The binder covered a surface of a cupin domain-containing protein made of several strands and the loops beside them. Acidic and basic side chains lay there among phenylalanines and other hydrophobic residues.

Target sequence: MYCKFSVRDEKLEDFKKGNFLIRFLKFQAPFKSDTEVHKKVNDIYIIYSGKAKVLLSDKYEGGKEIEPYEIRGCNILNPENVEMQSGDVLLISANTPHQLIVEEGSLNIIIVKIPEE

Starting sequence of the 92-residue minibinder: GRPLTPLERELLESPGPKVEETTHKGKEYRLEMEAQRAIDENGERYVYVSYLLLYRDPGEKTWEQVPDIPSQAESQPEGVSTIQDMLKLVGL

Here is the predicted structure of the unmutated complex.
């Protein structure tokens, strides 16, 4: 099976195969996501329009495991701010605490989730 | 695929997300609902509802995602059509 996705299409369709996902998301500023840790999933953020900030670290504390291997609401320790804009790609490996922040305008982002084996 | 629910049909006809806002226990809440089209591993198309629940203190500008709930599409709450349904589901 194969599928072509284009951000130029008027109607974008997600793809899902188990825990493998391709999602096309839009966020309006001002916005902050919950903090997230995926113990068995790698994220790829692809910015095709707008700007975002991603807070990341190798360390966190607290939070709740809301589903197996999925932590939310943690405190990200000593975060690095990664500025993102159109054309940028960010790989967030499993076990990396992160938070998406949109301070101005609109963000259009593709999030690909790749399960760890 | 299965027949569309009334909410899915309404949201598919909408030019953007359906937004509901309310004040509850001294905080402002905002629920955004949008129908999403998706393709599964067999190439079969379906529709689901994407939910984003936000909160802020009165007078603040920044909406923050309500903590400790799934933010990913694969954990879709069933039977949620209104912000009151969502607040009840998440225990607020």

All structures and binding outcomes here came from prediction, and none was measured. Each step mutated the best design so far and was ranked against it, and only improvements were carried forward. The starting design could not be placed on the target with confidence.

## Step 1: A38→L

Under A38→L, in the binder's second strand, the interface was predicted to become weaker. Leucine added hydrophobic bulk where alanine had only a methyl group. Neither version had a reliable position on the target, so contacts could not explain the difference.

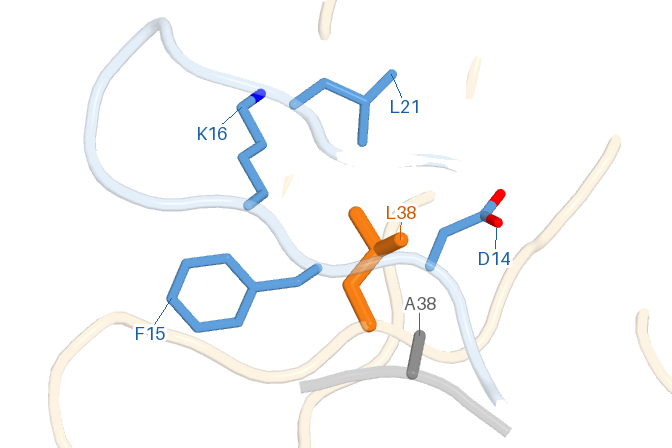
Binder mutation A38→L near target D14, F15, K16 and L21, with the old side chain gray, the new one orange and target residues blue. Each close-up shows one of several predicted models, with close polar atoms joined by dashes; the discussion ignores those that don't recur across predictions.

## Step 2: Q72→D and E74→Y

The predicted binding verdict for Q72→D and E74→Y, both in a binder loop, was about steady. Binder D72 lay close to target E67, pairing two negative charges, while binder Y74 found no lasting partner. Neither offered an evident benefit, and the starting design stayed in place.

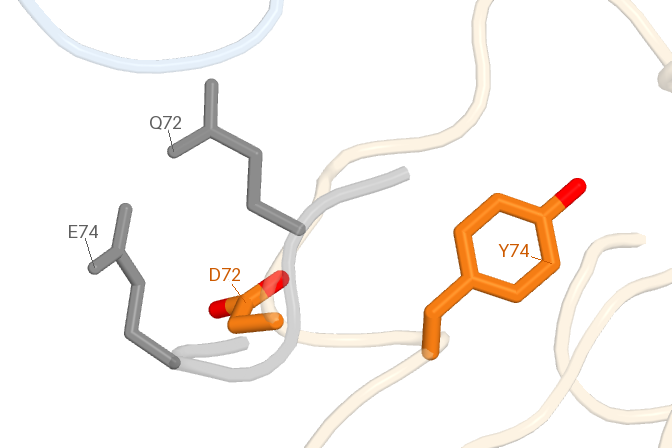
Binder mutations Q72→D and E74→Y, with the old binder laid onto the new pose and no target residue near enough to draw.

## Step 3: Q65→I

When Q65→I was introduced into the binder's fourth strand, the computed verdict was impairment. A side chain able to make hydrogen bonds gave way to a branched hydrocarbon. With the placement uncertain before and after, the cause remained open.

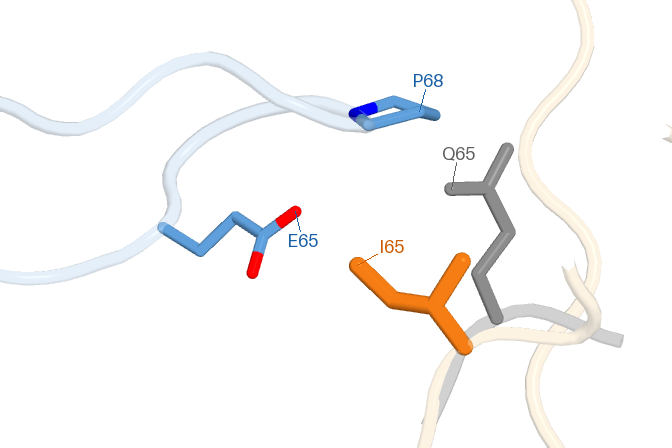
Binder mutation Q65→I near target E65 and P68, with the old binder laid onto the new pose.

## Step 4: A38→R and E41→Y

Under A38→R and E41→Y, the modelled interface became weaker. The binder's second strand gained a long, positive side chain, and the following loop traded an acid for an aromatic ring. No dependable complex emerged to show which mutation mattered.

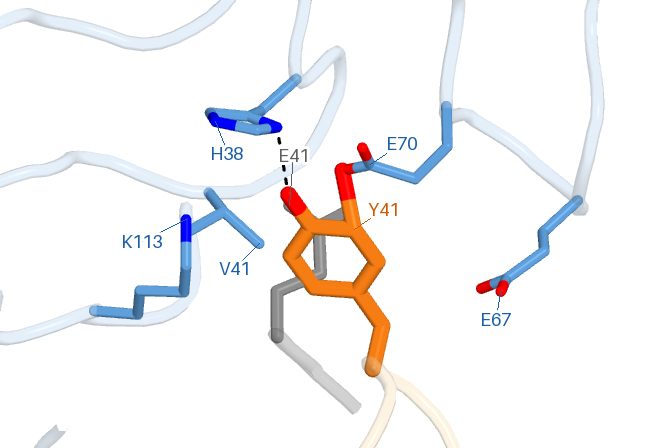
Binder mutation E41→Y near target H38, V41, E67, E70 and K113, with the old binder laid onto the new pose.

## Step 5: R45→A and Y48→F

For R45→A and Y48→F in the binder's third strand, predicted binding worsened. The pair removed a positive charge and a hydroxyl, both possible partners for polar groups. The binder's position remained unresolved, so no particular lost contact could be blamed.

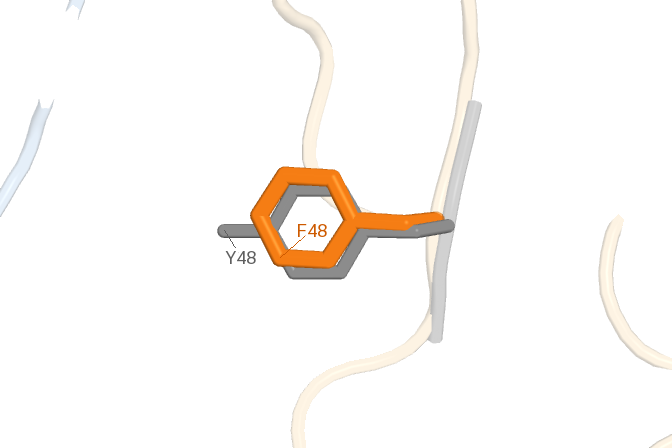
Binder mutation Y48→F, with the old binder laid onto the new pose and no target residue near enough to draw.

## Step 6: D40→W and Q65→Y

When D40→W and Q65→Y were introduced, binding was predicted to suffer. Large aromatic side chains on the binder's second and fourth strands did not settle it on the target, leaving no contacts to interpret. The starting design remained the best design so far.

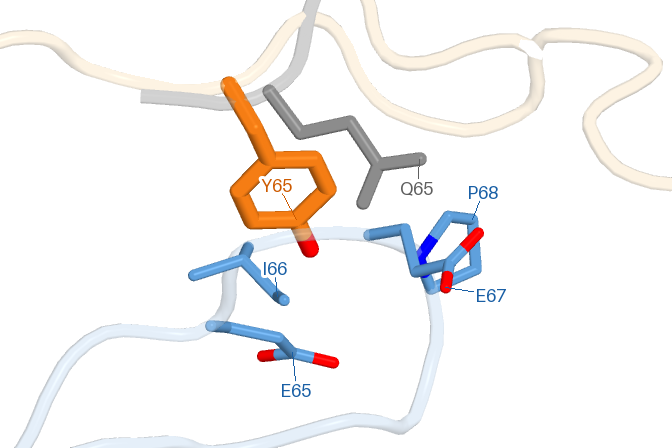
Binder mutation Q65→Y near target E65, I66, E67 and P68, with the old binder laid onto the new pose.

## Step 7: Q36→K

Under Q36→K, in the binder's second strand, the predicted interface became far stronger. With glutamine the binder had lacked a defined position. Now binder K36 formed a salt bridge with target D14 and a hydrogen bond to the backbone of target F24.

Lysine reaches farther than glutamine, and its positive tip can engage a carboxylate and a backbone carbonyl at once. That double attachment probably helped fix the strand against the target. The mutation was carried forward.

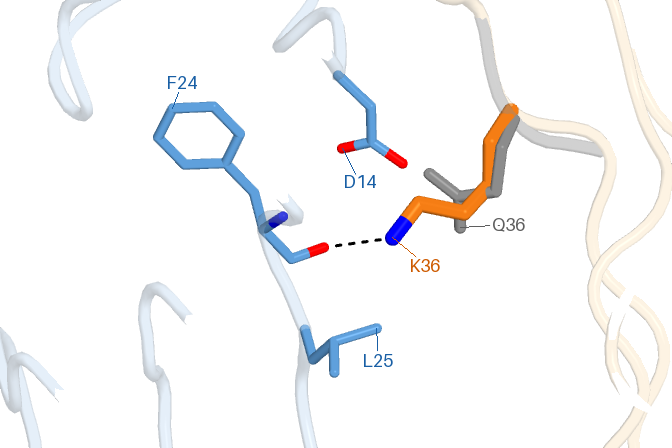
Binder mutation Q36→K with target D14, F24 and L25.

## Step 8: D40→W and I69→Y

With D40→W and I69→Y in the binder, the computed binding verdict worsened. On the second strand, D40 had only grazed target M1, F15 and K16, whereas W40 rested against K16. In the loop, I69 had brushed target D34, I66 and R72, but Y69 held no consistent contact.

Binder I39 also lost its packing against target C3, while binder R37 no longer sat near the like charge of target K11. The losses apparently outweighed the gains, though neither mutation could be singled out.

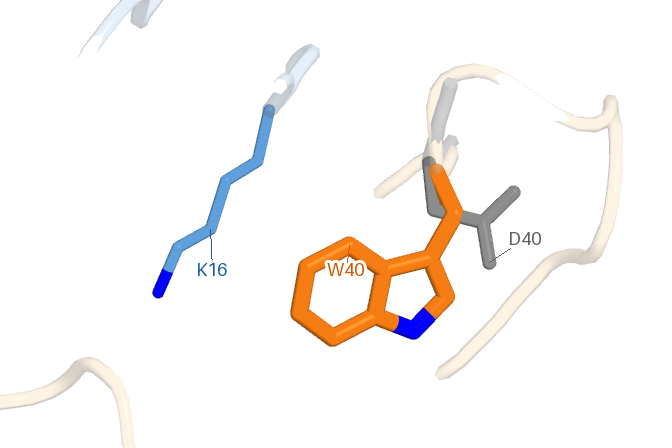
Binder mutation D40→W with target K16.

## Step 9: K36→D and A38→N

When K36→D and A38→N entered the second strand, the predicted verdict was severe impairment. Binder K36 had linked target D14 and F24, and binder A38 had nestled against D14. The variant could no longer be placed reliably. Aspartate would bring a negative charge toward D14 in place of a salt bridge, a plausible penalty, but the asparagine could also have been responsible.

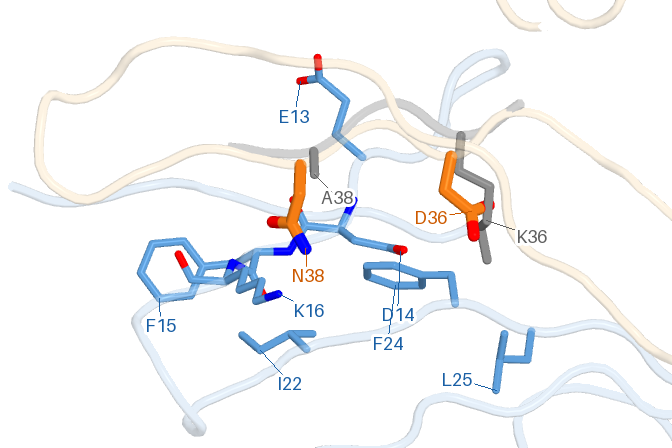
Binder mutations K36→D and A38→N near target D14, K16, F24 and their neighbours, with the variant laid onto the earlier design's pose.

## Step 10: L54→E

Under L54→E, in the third strand, the modelled interface became far weaker. Binder L54 had lain against target F31, and with glutamate the complex lost its defined arrangement. A carboxylate is costly to remove from water, and a phenyl ring offers little in return, so this contact probably needed a hydrophobic side chain.

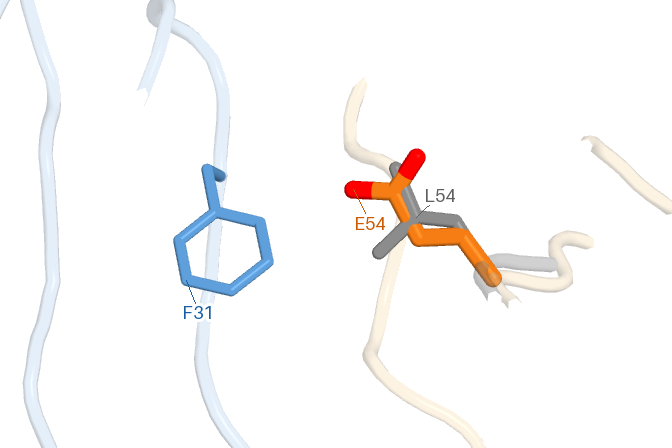
Binder mutation L54→E with target F31.

## Step 11: A38→N

For A38→N alone, predicted binding worsened sharply. Binder A38 had fitted against target D14, and asparagine left the binder's position uncertain even with K36 present. This mutation was therefore enough for a large loss, which left the share of K36→D in step 9 unknown. Limited room at position 38 was a likely reason, consistent with the earlier leucine and arginine variants.

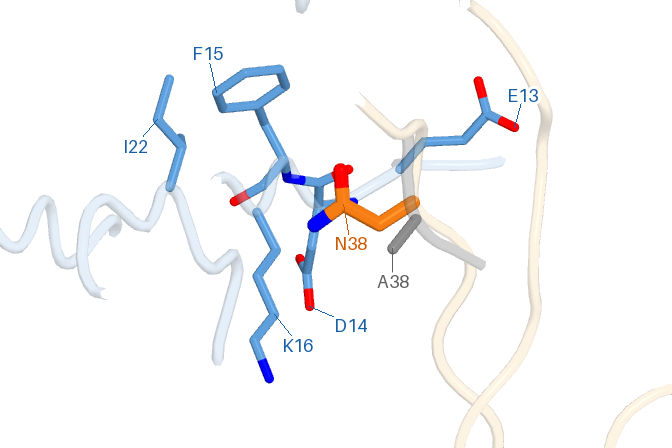
Binder mutation A38→N near target E13, D14, F15, K16 and I22, with the variant laid onto the earlier design's pose.

## Step 12: S50→R and I69→R

When S50→R and I69→R were introduced, the computed verdict was improvement. On the third strand, binder S50 had made no persistent contact, but the longer R50 reached target L25, showing that arginine can supply packing as well as charge. In the loop, binder R69 kept only a faint contact with target I66.

Elsewhere, binder E74 gained a salt bridge with target R23, while binder D68 lost a backbone hydrogen bond to target D34 and its packing against K64. The benefit could have been partly indirect, and both mutations were kept.

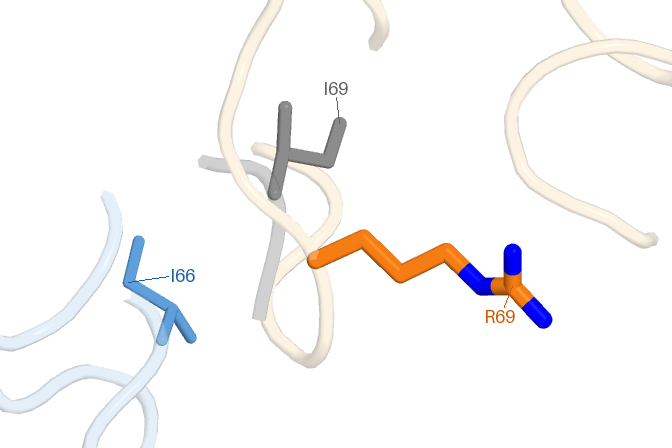
Binder mutation I69→R with target I66.

## Step 13: I39→H and Q65→G

Under I39→H and Q65→G, the interface was predicted to weaken. Binder I39 had packed against target C3, E13 and F15. Histidine instead met F5 and F15 and hydrogen-bonded to E13, preserving the backbone bonds with D14 and K16.

Binder G65 kept its backbone pairing with target K32 but lost glutamine's packing against S33 and D34 and its hydrogen bond to the D34 backbone. Binder E41 also lost its backbone bond with target K16. Glycine's missing side chain and poor strand preference offered a reasonable explanation, although the histidine could have contributed.

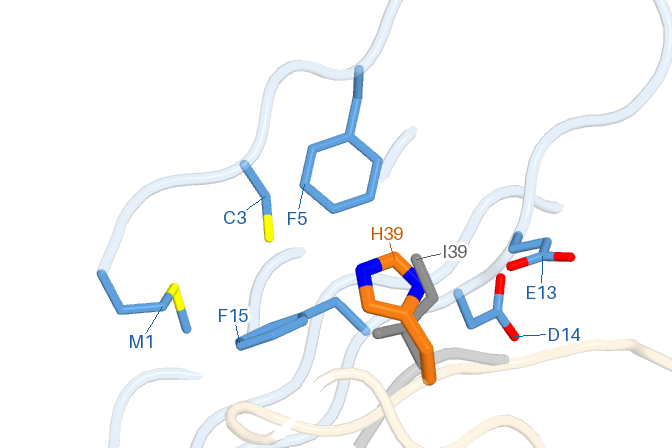
Binder mutation I39→H with target M1, C3, F5, E13, D14 and F15.

## Step 14: Y46→R and K61→M

For Y46→R and K61→M in the binder, the predicted verdict was worse binding. On the third strand, Y46 had lightly touched target K16, and R46 kept no regular contact, perhaps because the positive charges avoided each other. Loop position 61 skimmed target P30 with either side chain. Binder D68 gained packing against target K64, but the backbone bond between binder E41 and target K16 again disappeared, a possible source of the loss.

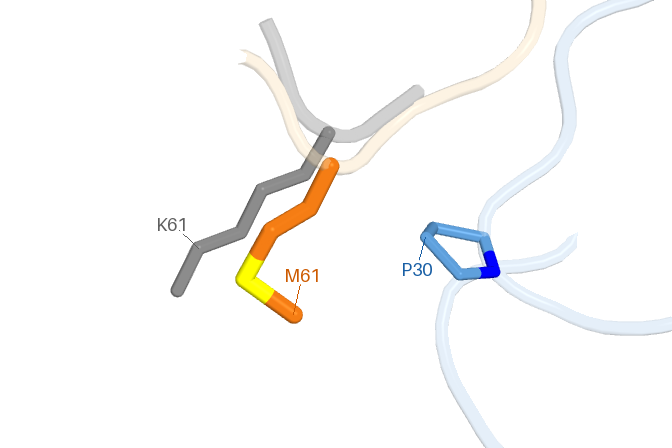
Binder mutation K61→M with target P30.

## Step 15: E64→T and D68→L

When E64→T and D68→L were introduced, binding was predicted to improve. Their own contacts explained little. Binder position 64, in the fourth strand, stayed at the fringe of target K32, and loop position 68 went from grazing target K64 and I66 to grazing I66 and R72.

Nearby, however, binder P67 now packed against target R72, and binder S71 made backbone and side-chain hydrogen bonds to target E67. Threonine might have steadied the strand, or leucine might have shifted the loop. Both were carried forward.

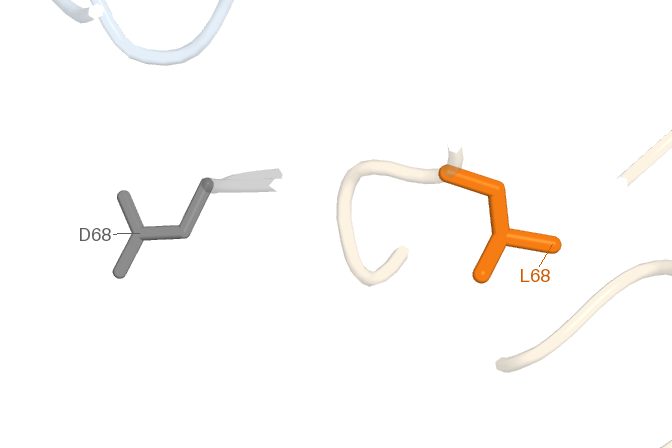
Binder mutation D68→L, with the old binder laid onto the new pose and no target residue near enough to draw.

## Step 16: R37→K and S71→D

Under R37→K and S71→D, the modelled interface became neither clearly stronger nor weaker. On the second strand, binder K37 preserved arginine's packing against target E13 and backbone pairing with D14. In the loop, binder D71 lost serine's hydrogen bonds to target E67, and binder R69 stopped packing there.

Target K16 meanwhile gained packing from binder Y48 and a salt bridge with binder E74. These shifts seemed to cancel, and neither mutation was kept.

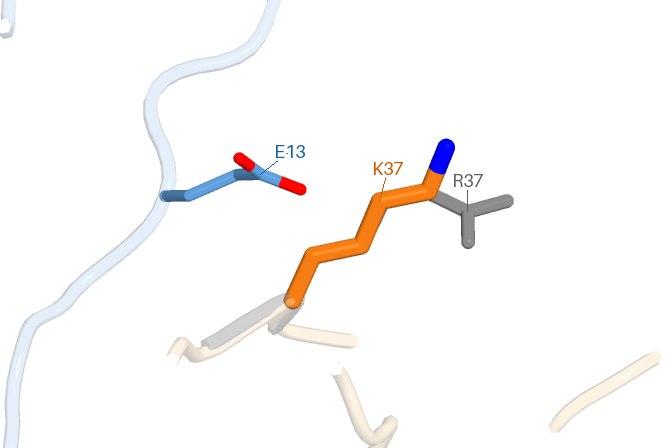
Binder mutation R37→K with target E13.

## Step 17: A38→G and P70→E

For A38→G and P70→E in the binder, the predicted verdict was improved binding. Where alanine had packed against target D14, binder G38 only brushed E13 and D14. In the loop, binder P70 had rested on target E67 and E70. The new glutamate formed a salt bridge with target R23 and a backbone hydrogen bond to target E67, despite lying near that residue's negative charge.

Binder D40 and Y46 gained packing against target K16, while binder S71 lost its bonds to E67. The salt bridge might have driven the gain, or glycine might have let the strand settle closer. Both mutations were kept, with their effects unseparated.

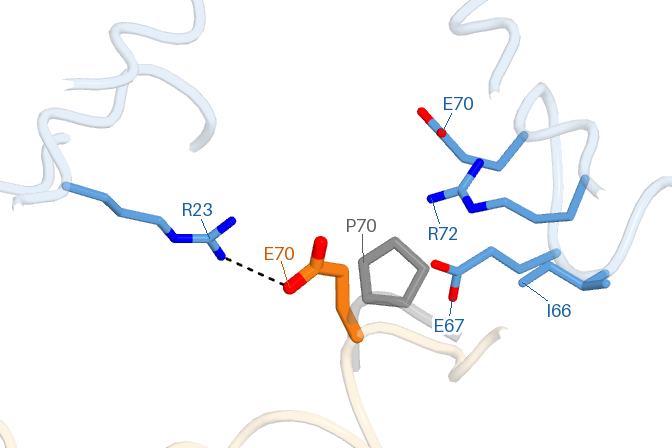
Binder mutation P70→E with target R23, I66, E67, E70 and R72.

## The design and its interface

The best design overall came from step 17 and carried Q36→K, A38→G, S50→R, E64→T, D68→L, I69→R and P70→E. It ranked far above the start in predicted binding, with a confidently modelled interface.

Final sequence: GRPLTPLERELLESPGPKVEETTHKGKEYRLEMEAKRGIDENGERYVYVRYLLLYRDPGEKTWTQVPLRESQAESQPEGVSTIQDMLKLVGL

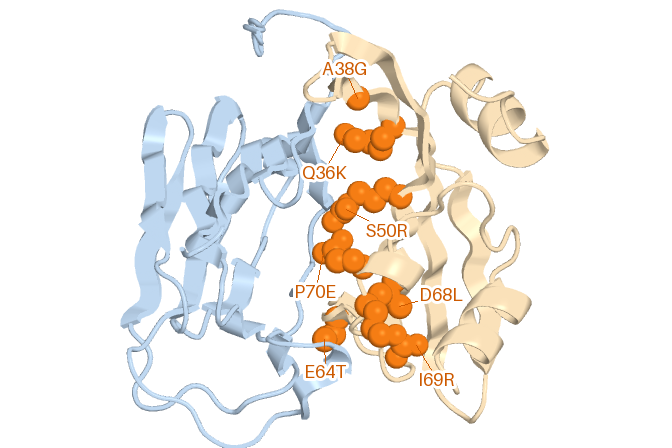
The whole final complex, with the target pale blue, the binder pale orange and side chains that differ from the start as orange spheres.

The predictions favored a binder that paired its backbone with two stretches of the target. Binder R37, I39 and E41 bonded to target D14 and K16, while binder W63 and Q65 bonded to target P30 and K32. The clearest side-chain preferences were lysine at binder position 36 for target D14 and the F24 backbone, alanine or glycine at 38, and hydrophobic leucine at 54 for target F31, which binder L52 also covered.

Less direct evidence favored isoleucine at binder position 39, glutamine at 65 and a long side chain at 50 to reach target L25. Complementary polar groups completed the modelled interface, with binder R45 meeting target E13, binder Y48 meeting target D14, and binder E70 and E74 meeting target R23.

Above all, the predictions argued against anything larger than alanine at binder position 38 and against an acid at 54. More tentatively, they argued against an acid at 36, a positive charge at 46 beside target K16, and the loss of the hydrogen-bonding side chain at 65.